Side-chain recognition at an antibody interface with ribosomal protein bL21

The target is bL21, a protein of the bacterial large ribosomal subunit, and the binder is an antibody Fv. All structures here are computed, and every verdict on binding is a forecast drawn from a modelled interface, with no measurement behind it.

Target sequence: MYAVIKTGGKQYRVQEGDTLRVEKLDGNVGDEITISEVLMIGGETPKVGLPFVESASVVARIVEHGRGRKVISFKKRPRGWKKIRGHRQPYTALKIEKIVG

Starting design: VH: DVQLQESGPSLVKPSQTLSLTCSVTGDSITDGFWSWIRKFPGNRLEYMGFVYDDRIPYYNPSLKSRISITRDTSKNQYYLDLNSVTTEDTATYYCANLNTAYWGQGTLVTVSA VL: DIVLTQSPATLSVTPGNSVSLSCRASQSVSNYLHWYQQKSHESPRLLIKYASKLESGIPSRFSGSGSGTDFTLSINSVETEDFGMYFCQQQQSAPFTFGGGTKLEIK

The two are predicted to dock like this:
Amino acid sequence: MYAVIKTGGKQYRVQEGDTLRVEKLDGNVGDEITISEVLMIGGETPKVGLPFVESASVVARIVEHGRGRKVISFKKRPRGWKKIRGHRQPYTALKIEKIVG
Amino acid sequence: DVQLQESGPSLVKPSQTLSLTCSVTGDSITDGFWSWIRKFPGNRLEYMGFVYDDRIPYYNPSLKSRISITRDTSKNQYYLDLNSVTTEDTATYYCANLNTAYWGQGTLVTVSA
Amino acid sequence: DIVLTQSPATLSVTPGNSVSLSCRASQSVSNYLHWYQQKSHESPRLLIKYASKLESGIPSRFSGSGSGTDFTLSINSVETEDFGMYFCQQQQSAPFTFGGGTKLEIK
Repeated sequence: MYAVIKTGGKQYRVQEGDTLRVEKLDGNVGDEITISEVLMIGGETPKVGLPFVESASVVARIVEHGRGRKVISFKKRPRGWKKIRGHRQPYTALKIEKIVG
Repeated sequence: DVQLQESGPSLVKPSQTLSLTCSVTGDSITDGFWSWIRKFPGNRLEYMGFVYDDRIPYYNPSLKSRISITRDTSKNQYYLDLNSVTTEDTATYYCANLNTAYWGQGTLVTVSA
Repeated sequence: DIVLTQSPATLSVTPGNSVSLSCRASQSVSNYLHWYQQKSHESPRLLIKYASKLESGIPSRFSGSGSGTDFTLSINSVETEDFGMYFCQQQQSAPFTFGGGTKLEIK
């Protein structure tokens, strides 16, 4: 059994026991959260919401807050100089504990 | 605005493969459940299946090994292949997203010798 | 598969009168029952989701009721633009299924 959830404007396919990185969420490491925006509960006979499966939720635990890969960009100035800029995308890592479908 | 548009042949001979394309504009197909549905003469609708990611489609058991639904995210298109067609596969074929209730206009495919 | 049985198959009505369309499921679909309208040469248009929730942009003369196995679409004071086919559809369990339809036509 799996679910497709939506959080931070992005969709994720999850199963119980998964750890995934999502857009940064509020809360402390160790906090339990419930994700109610469930697009589908999968298996042999999927259930699909319009847009969300109203009876469904995913219980997860915050295991980490961090930053993703560094993104480097260049600008070329009129005098031929280039400029390097770095950016790391904040994330929250979630452990998927229960899919309620 | 999200729009779905079916394209492909309108006439297919028995035993051939029916191949259709759904072109999606206004949204990315990278996310979502992209479906094919067909409407037979006499107004009976049949859900055929979906693709979500490249690894796990769902197919109606009634179509079993005859059906394949695939996608190409670089073209923002997804596809239907239906093998070994017979005249009973004559129908209007729709692409659709059932989470959003967006449907294409449909394309009539006739299977005839 | 969950069979959806719609009745009547054809419903003739004079504009201004009210009608009710029935959809019966072979097993419970909870409230995962949606209603569509389809006019000739058009794509299906969502009217009611989750048995009773009116879709944005749909006139309030449309309403839905029911849960489990018995569902009703009601049209209060039918207008000429309402003539066409009506389908119920369940998304509780794949394969998702549709009713056979009710044709609403002018009397």

Residues are numbered sequentially along each chain, without an antibody numbering scheme.

The starting design sits against a target loop running from Thr45 to Ser55, and against neighbouring strands. The light chain covers most of the loop. Its CDR-L3 meets the target's Thr45, Pro46 and Val48, its His34, Leu46, Lys49 and Tyr50 surround target Leu50, and its Lys53 forms a salt bridge with target Glu54. Light-chain Tyr32, Tyr50, Gln91 and Ala94 hydrogen-bond to the loop's backbone. The heavy chain covers strand residues Val4, Gln11, Arg13 and Met40 of the target, while its Asn99 bonds to the target backbone at Leu39, Gly49 and Pro51.

Each design is built on, and compared with, the best so far, called the baseline.

1. Heavy-chain A101Y with light-chain S93W is expected to reduce affinity greatly. In the baseline, heavy-chain Ala101 only grazes target Leu50, and light-chain Ser93 lies at the edge of target Thr45 and Pro46. With aromatic rings at both sites, the complex cannot be modelled reliably. Crowding is a plausible cause, but neither swap can be singled out. The starting design remains the baseline.

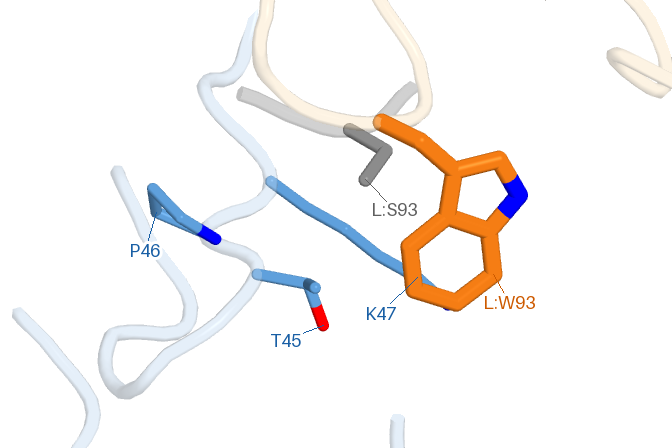
Light-chain S93W near target Thr45, Pro46 and Lys47, with the old side chain in gray, the new one in orange and target residues in blue. Here and below, any dashes link polar atoms that lie close in one sampled model; the text goes by what most predictions agree on, which may be fewer bonds.

2. With heavy-chain D31A and light-chain Y32I/Y50F, the modelled interaction gets much weaker. Light-chain Tyr32 normally rests against target Lys47 and Val53 and hydrogen-bonds to Glu54 and Ser55, whereas isoleucine finds no lasting contact. Light-chain Phe50 still covers target Leu50 and Glu54 but, lacking a hydroxyl, gives up the bonds to the backbone of Leu50 and Phe52. Heavy-chain Ala31 stays against target Gln11. The lost tyrosine contacts seem the likeliest explanation, although light-chain Gln91 also loses its main-chain bond to target Val48. The swaps are dropped.

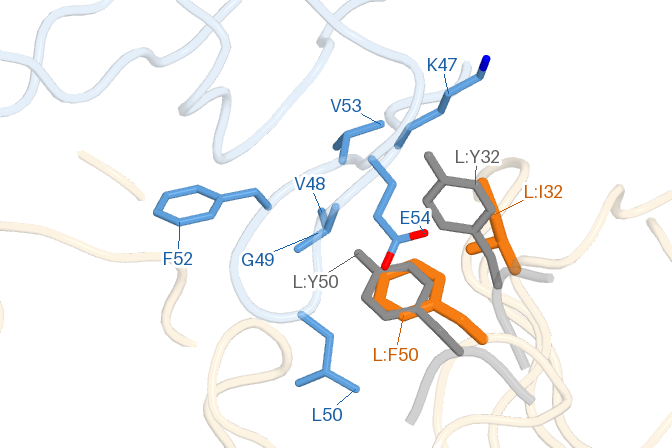
Light-chain Y32I/Y50F beside the target loop from Lys47 to Glu54.

3. Heavy-chain D31S plus light-chain Y50M is predicted to be damaging. Heavy-chain Ser31 keeps the contact with target Gln11. Light-chain Met50 touches target Glu54 but neither covers Leu50 nor reproduces the tyrosine's backbone bonds. Nearby, light-chain Asn31 loses its bond to target Glu54 and light-chain Tyr32 leaves target Lys47, while heavy-chain Ala101 moves against target Leu50. A flexible thioether appears to be a poor substitute for a rigid ring with a hydrogen-bonding tip. The baseline stands.

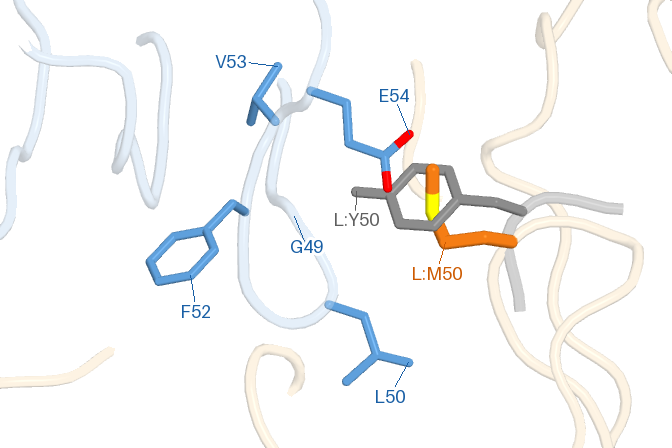
Light-chain Y50M with target Gly49, Leu50, Phe52, Val53 and Glu54.

4. Pairing heavy-chain F33A with light-chain H34Y makes the modelled interaction far weaker. Heavy-chain Phe33 covers the hydrophobic target residues Val4 and Met40, and light-chain His34 flanks target Leu50. The new design has no dependable binding geometry. Alanine may leave a gap at the first site and tyrosine may overfill the second, but the effects cannot be separated. Neither swap is kept.

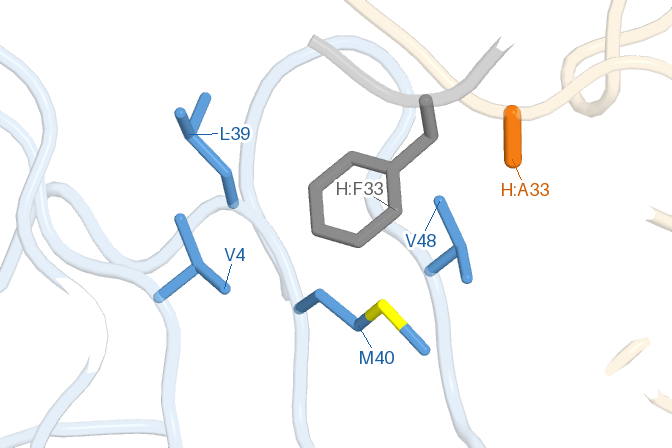
Heavy-chain F33A facing target Val4, Leu39, Met40 and Val48.

5. Heavy-chain L98V/T100I is expected to reduce affinity. Both CDR-H3 positions make only glancing contact before and after, 98 with target Val48, Gly49 and Leu50, and 100 with Leu50. The losses are indirect: heavy-chain Asn99 no longer leans on target Leu39, and heavy-chain Phe50 leaves target Pro46. Changing the side chains on either side of Asn99 may shift the loop that presents it. The baseline is unchanged.

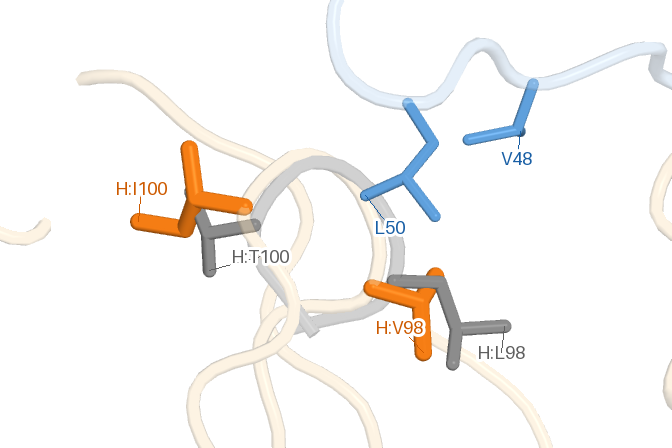
Heavy-chain L98V/T100I near target Val48 and Leu50.

6. Light-chain K49R/A94R is predicted to be severely damaging. In the baseline, light-chain framework residue Lys49 borders target Leu50, while light-chain Ala94 nestles against target Thr45 and Pro46 and bonds main chain to main chain with Pro46. No reliable complex emerges with the arginines. Such a close backbone approach may leave little room at position 94, though the swap at 49 could also contribute. Both are discarded.

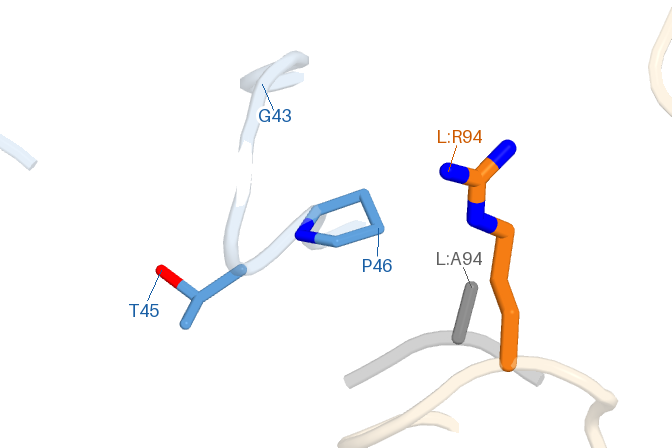
Light-chain A94R beside target Gly43, Thr45 and Pro46.

7. The modelled interaction gets weaker with light-chain Q91R/S93T. Light-chain Gln91 bonds to the backbone of target Val48 through both its main chain and its side chain. Arginine gives up that attachment and lies against target Leu50 instead. Light-chain Thr93 gains contact with target Thr45, and heavy-chain Phe33, Phe50 and Leu98 close around target Val48, but light-chain Ala94 loses its bond to target Pro46 and light-chain Tyr32 leaves target Lys47. The added packing apparently cannot repay the lost backbone bonds, and the baseline stays.

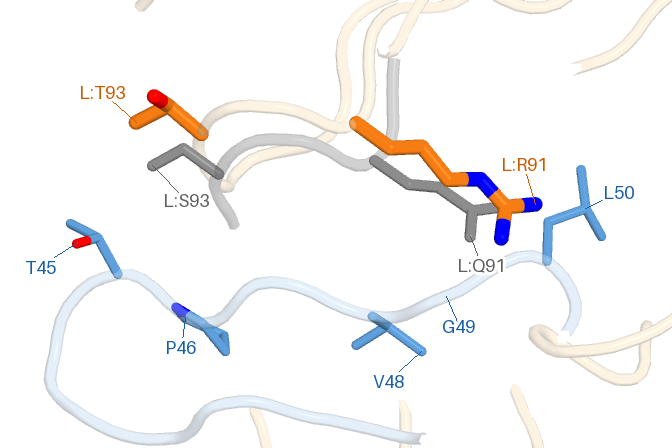
Light-chain Q91R/S93T with target Thr45, Pro46, Val48, Gly49 and Leu50.

8. Light-chain Q91L/S93M is expected to lower affinity. Light-chain Leu91 preserves the main-chain bond to target Val48 and rests against that residue, but has no amide to offer its backbone. Light-chain Met93 reaches target Thr45. Together with design 7, this suggests that the glutamine's side-chain bond matters more than extra nonpolar contact, although position 93 changes in both. The swaps are not retained.

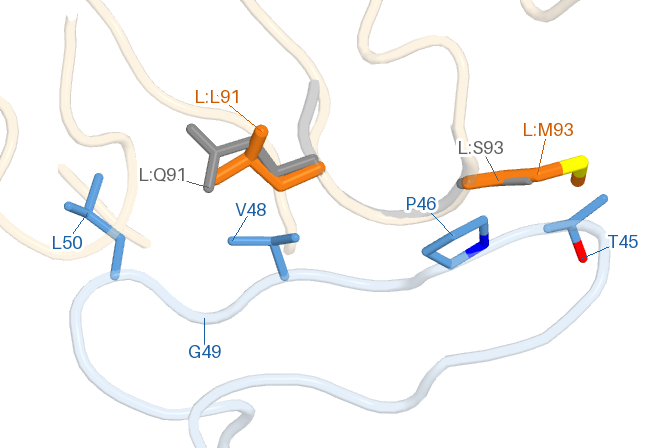
Light-chain Q91L/S93M with target Thr45, Pro46, Val48, Gly49 and Leu50.

9. Light-chain Q92Y/S93K is expected to enhance affinity. The original glutamine and serine merely brush the target loop. Light-chain Tyr92 now lies against target Lys47, whose long aliphatic stem suits an aromatic face, and light-chain Lys93 meets target Thr45. Heavy-chain Leu98 also gains contact with target Val48. The pair probably helps by adding surface while sparing the backbone bonds on either side. This design becomes the baseline.

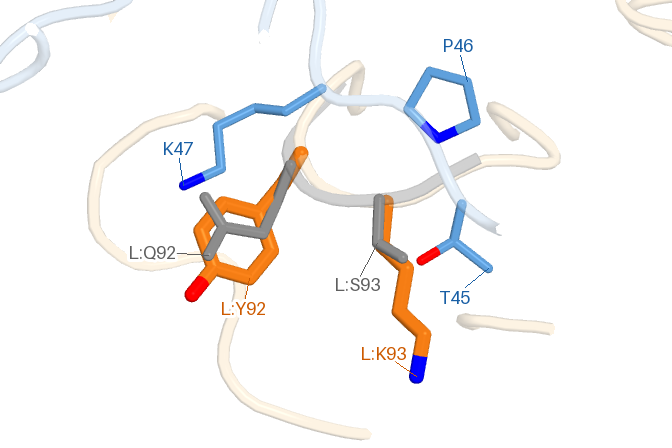
Light-chain Q92Y/S93K against target Thr45, Pro46 and Lys47.

10. With heavy-chain P57T/Y58D, the modelled interaction gets stronger. Position 57 has no persistent target contact in either form, and the aspartate at 58 gives up the tyrosine's contact with target Pro46. Meanwhile, target Gln11 trades a hydrogen bond from the backbone of heavy-chain Gly32 for one from heavy-chain Tyr52. Removing the proline may let CDR-H2 settle differently, but the contacts do not clearly explain the gain. Both swaps enter the baseline.

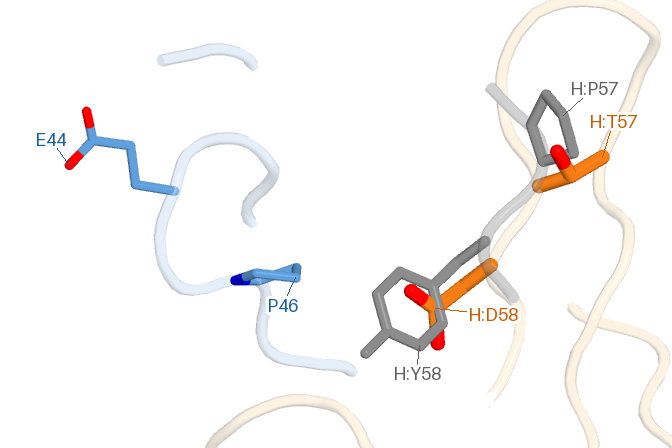
Heavy-chain P57T/Y58D near target Glu44 and Pro46.

11. Heavy-chain R55E/N99Q combined with light-chain Y92Q is predicted to be strongly damaging. Heavy-chain Glu55 turns a like-charge encounter with target Arg13 into a salt bridge, and heavy-chain Ile56 gains contact with target Met40. However, heavy-chain Gln99 bonds to the target backbone at Leu39 and Pro51 while missing Gly49, and light-chain Gln92 only skims target Lys47. Target Val48 also loses its contact with heavy-chain Leu98 and its main-chain bond to light-chain Gln91. The losses along the loop appear to outweigh the better charge pairing, and the baseline holds.

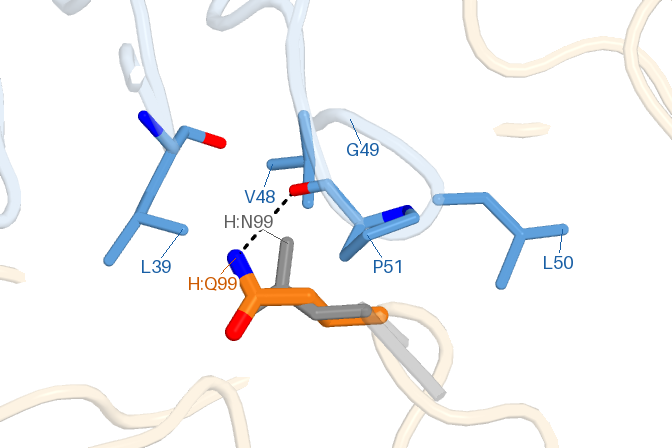
Heavy-chain N99Q with target Leu39, Val48, Gly49, Leu50 and Pro51.

12. Heavy-chain N99Q and light-chain Y92Q, on their own, are expected to reduce affinity sharply. The same contacts with target Lys47, Val48 and Gly49 weaken or vanish, so R55E is not needed to produce the predicted loss in design 11. Glutamine carries the same amide as asparagine, but its extra methylene probably puts that group out of register with the target backbone. How much of the loss comes from removing light-chain Tyr92 remains open. Neither swap is carried forward.

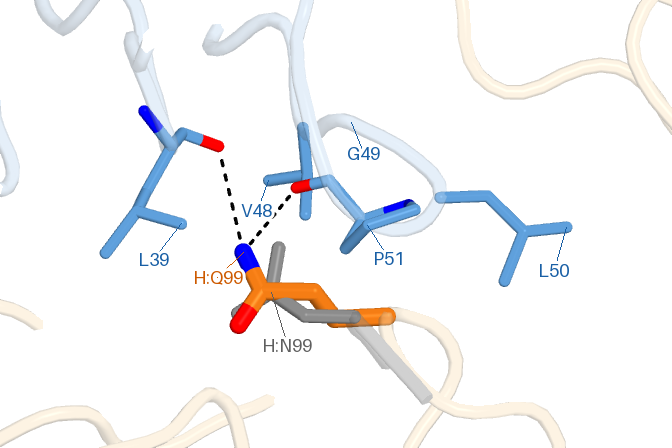
Heavy-chain N99Q in this design, beside target Leu39 and the Val48 to Pro51 segment.

13. The modelled interaction becomes much weaker with light-chain Y32K/Y50T/F96L. In the baseline, light-chain Tyr32 engages target Val53 and the Glu54 backbone, light-chain Tyr50 covers target Leu50 and bonds to the loop backbone, and light-chain Phe96 rests on target Val48. Without these rings, the model finds no trustworthy placement for the Fv. The result fits a need for aromatic support along the loop without showing which ring matters most. The baseline is retained.

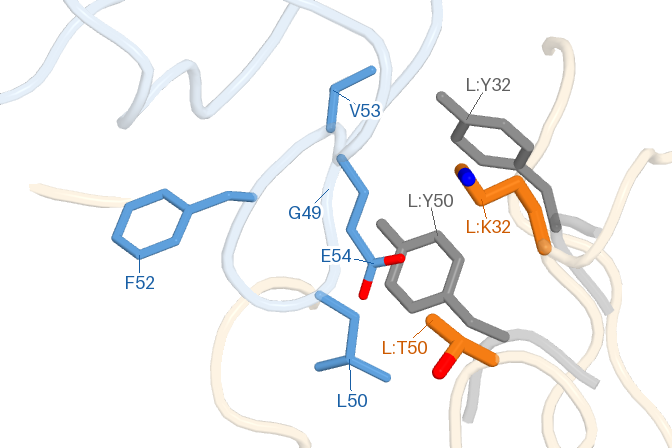
Light-chain Y32K/Y50T near target Gly49, Leu50, Phe52, Val53 and Glu54.

14. Heavy-chain D31G/D54E with light-chain N31S is predicted to be advantageous. Where heavy-chain Asp31 simply touches target Gln11, glycine hydrogen-bonds to it through the main chain. Heavy-chain position 54 stays clear of the target, and light-chain Ser31 gives up the asparagine's bond to target Glu54. Glycine's conformational freedom may allow the new bond, which alanine and serine do not make in designs 2 and 3, but no single swap can take the credit. All three join the baseline.

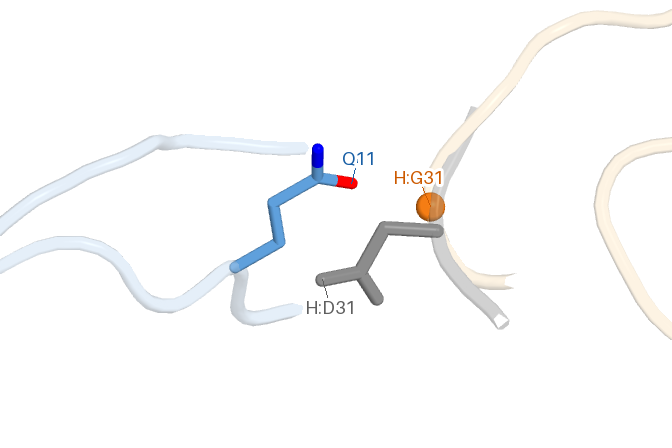
Heavy-chain D31G next to target Gln11.

15. Heavy-chain F33I alongside light-chain A94Q is expected to reduce affinity. Heavy-chain Ile33 keeps contact with target Met40 and Val48 but falls short of Val4. Light-chain Gln94 still touches target Pro46, yet loses the main-chain bond to it and the contact with Thr45. Target Gln11 switches from heavy-chain Gly31 and Tyr52 back to Gly32, and other heavy-chain packing rearranges. As in designs 4 and 6, position 33 seems to need a broad side chain and position 94 a small one, though neither is tested alone. The swaps are set aside.

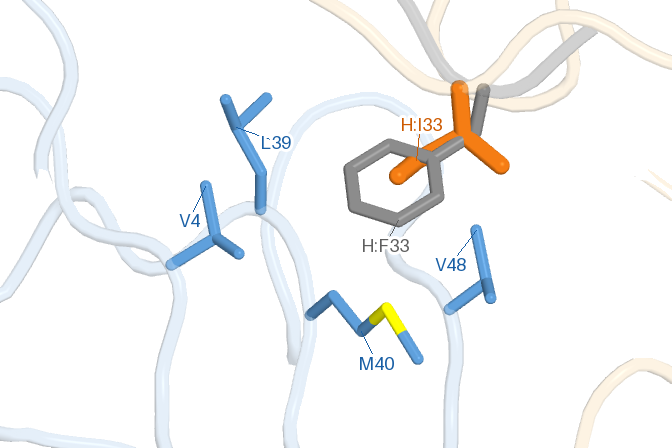
Heavy-chain F33I facing target Val4, Leu39, Met40 and Val48.

16. Heavy-chain N99I/T100P is predicted to be highly damaging. Isoleucine cannot supply the amide with which heavy-chain Asn99 links the target backbone at Leu39, Gly49 and Pro51. Proline, replacing a threonine that just grazes target Leu50, removes a backbone NH and constrains CDR-H3. No credible complex is obtained, and either change could be responsible. The baseline is unchanged.

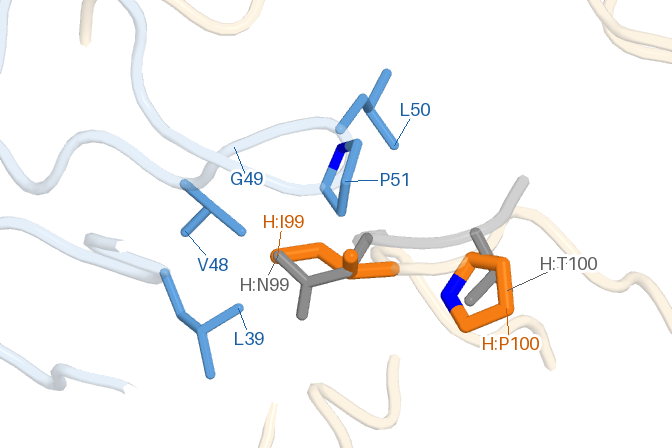
Heavy-chain N99I/T100P with target Leu39, Val48, Gly49, Leu50 and Pro51.

The best overall is design 14, which carries heavy-chain D31G/D54E/P57T/Y58D and light-chain N31S/Q92Y/S93K. Its modelled interaction is far stronger than that of the starting design, and its interface is predicted with confidence. In this model, heavy-chain Asp58 does reach target Pro46.

Final design: VH: DVQLQESGPSLVKPSQTLSLTCSVTGDSITGGFWSWIRKFPGNRLEYMGFVYDERITDYNPSLKSRISITRDTSKNQYYLDLNSVTTEDTATYYCANLNTAYWGQGTLVTVSA VL: DIVLTQSPATLSVTPGNSVSLSCRASQSVSSYLHWYQQKSHESPRLLIKYASKLESGIPSRFSGSGSGTDFTLSINSVETEDFGMYFCQQQYKAPFTFGGGTKLEIK

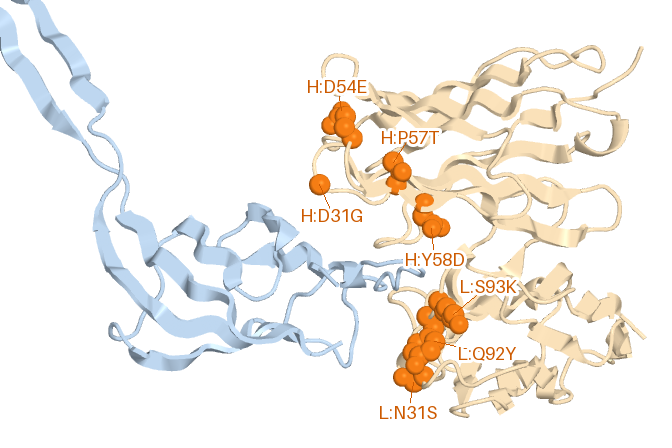
The whole final complex, with the target in pale blue, the binder in pale orange and the side chains that differ from the start as orange spheres.

The predictions favor a binder that satisfies the exposed backbone of the target's Thr45 to Ser55 loop and encloses its hydrophobic side chains. Because the swaps come in groups, the preference at any one position is an inference. The backbone appears best served by asparagine at heavy-chain 99, glutamine at light-chain 91, a small residue at light-chain 94, and tyrosines at light-chain 32 and 50. Phenylalanine at heavy-chain 33 spans target Val4, Met40 and Val48, while another at light-chain 96 covers Pro46 and Val48.

Predicted gains come at the margins, in designs with tyrosine and lysine at light-chain 92 and 93, glycine at heavy-chain 31, and threonine and aspartate at heavy-chain 57 and 58. The models argue against stripping the central aromatic rings, adding bulk at light-chain 94, altering heavy-chain Asn99 or its neighbours, and giving up the loop's backbone hydrogen bonds for extra packing.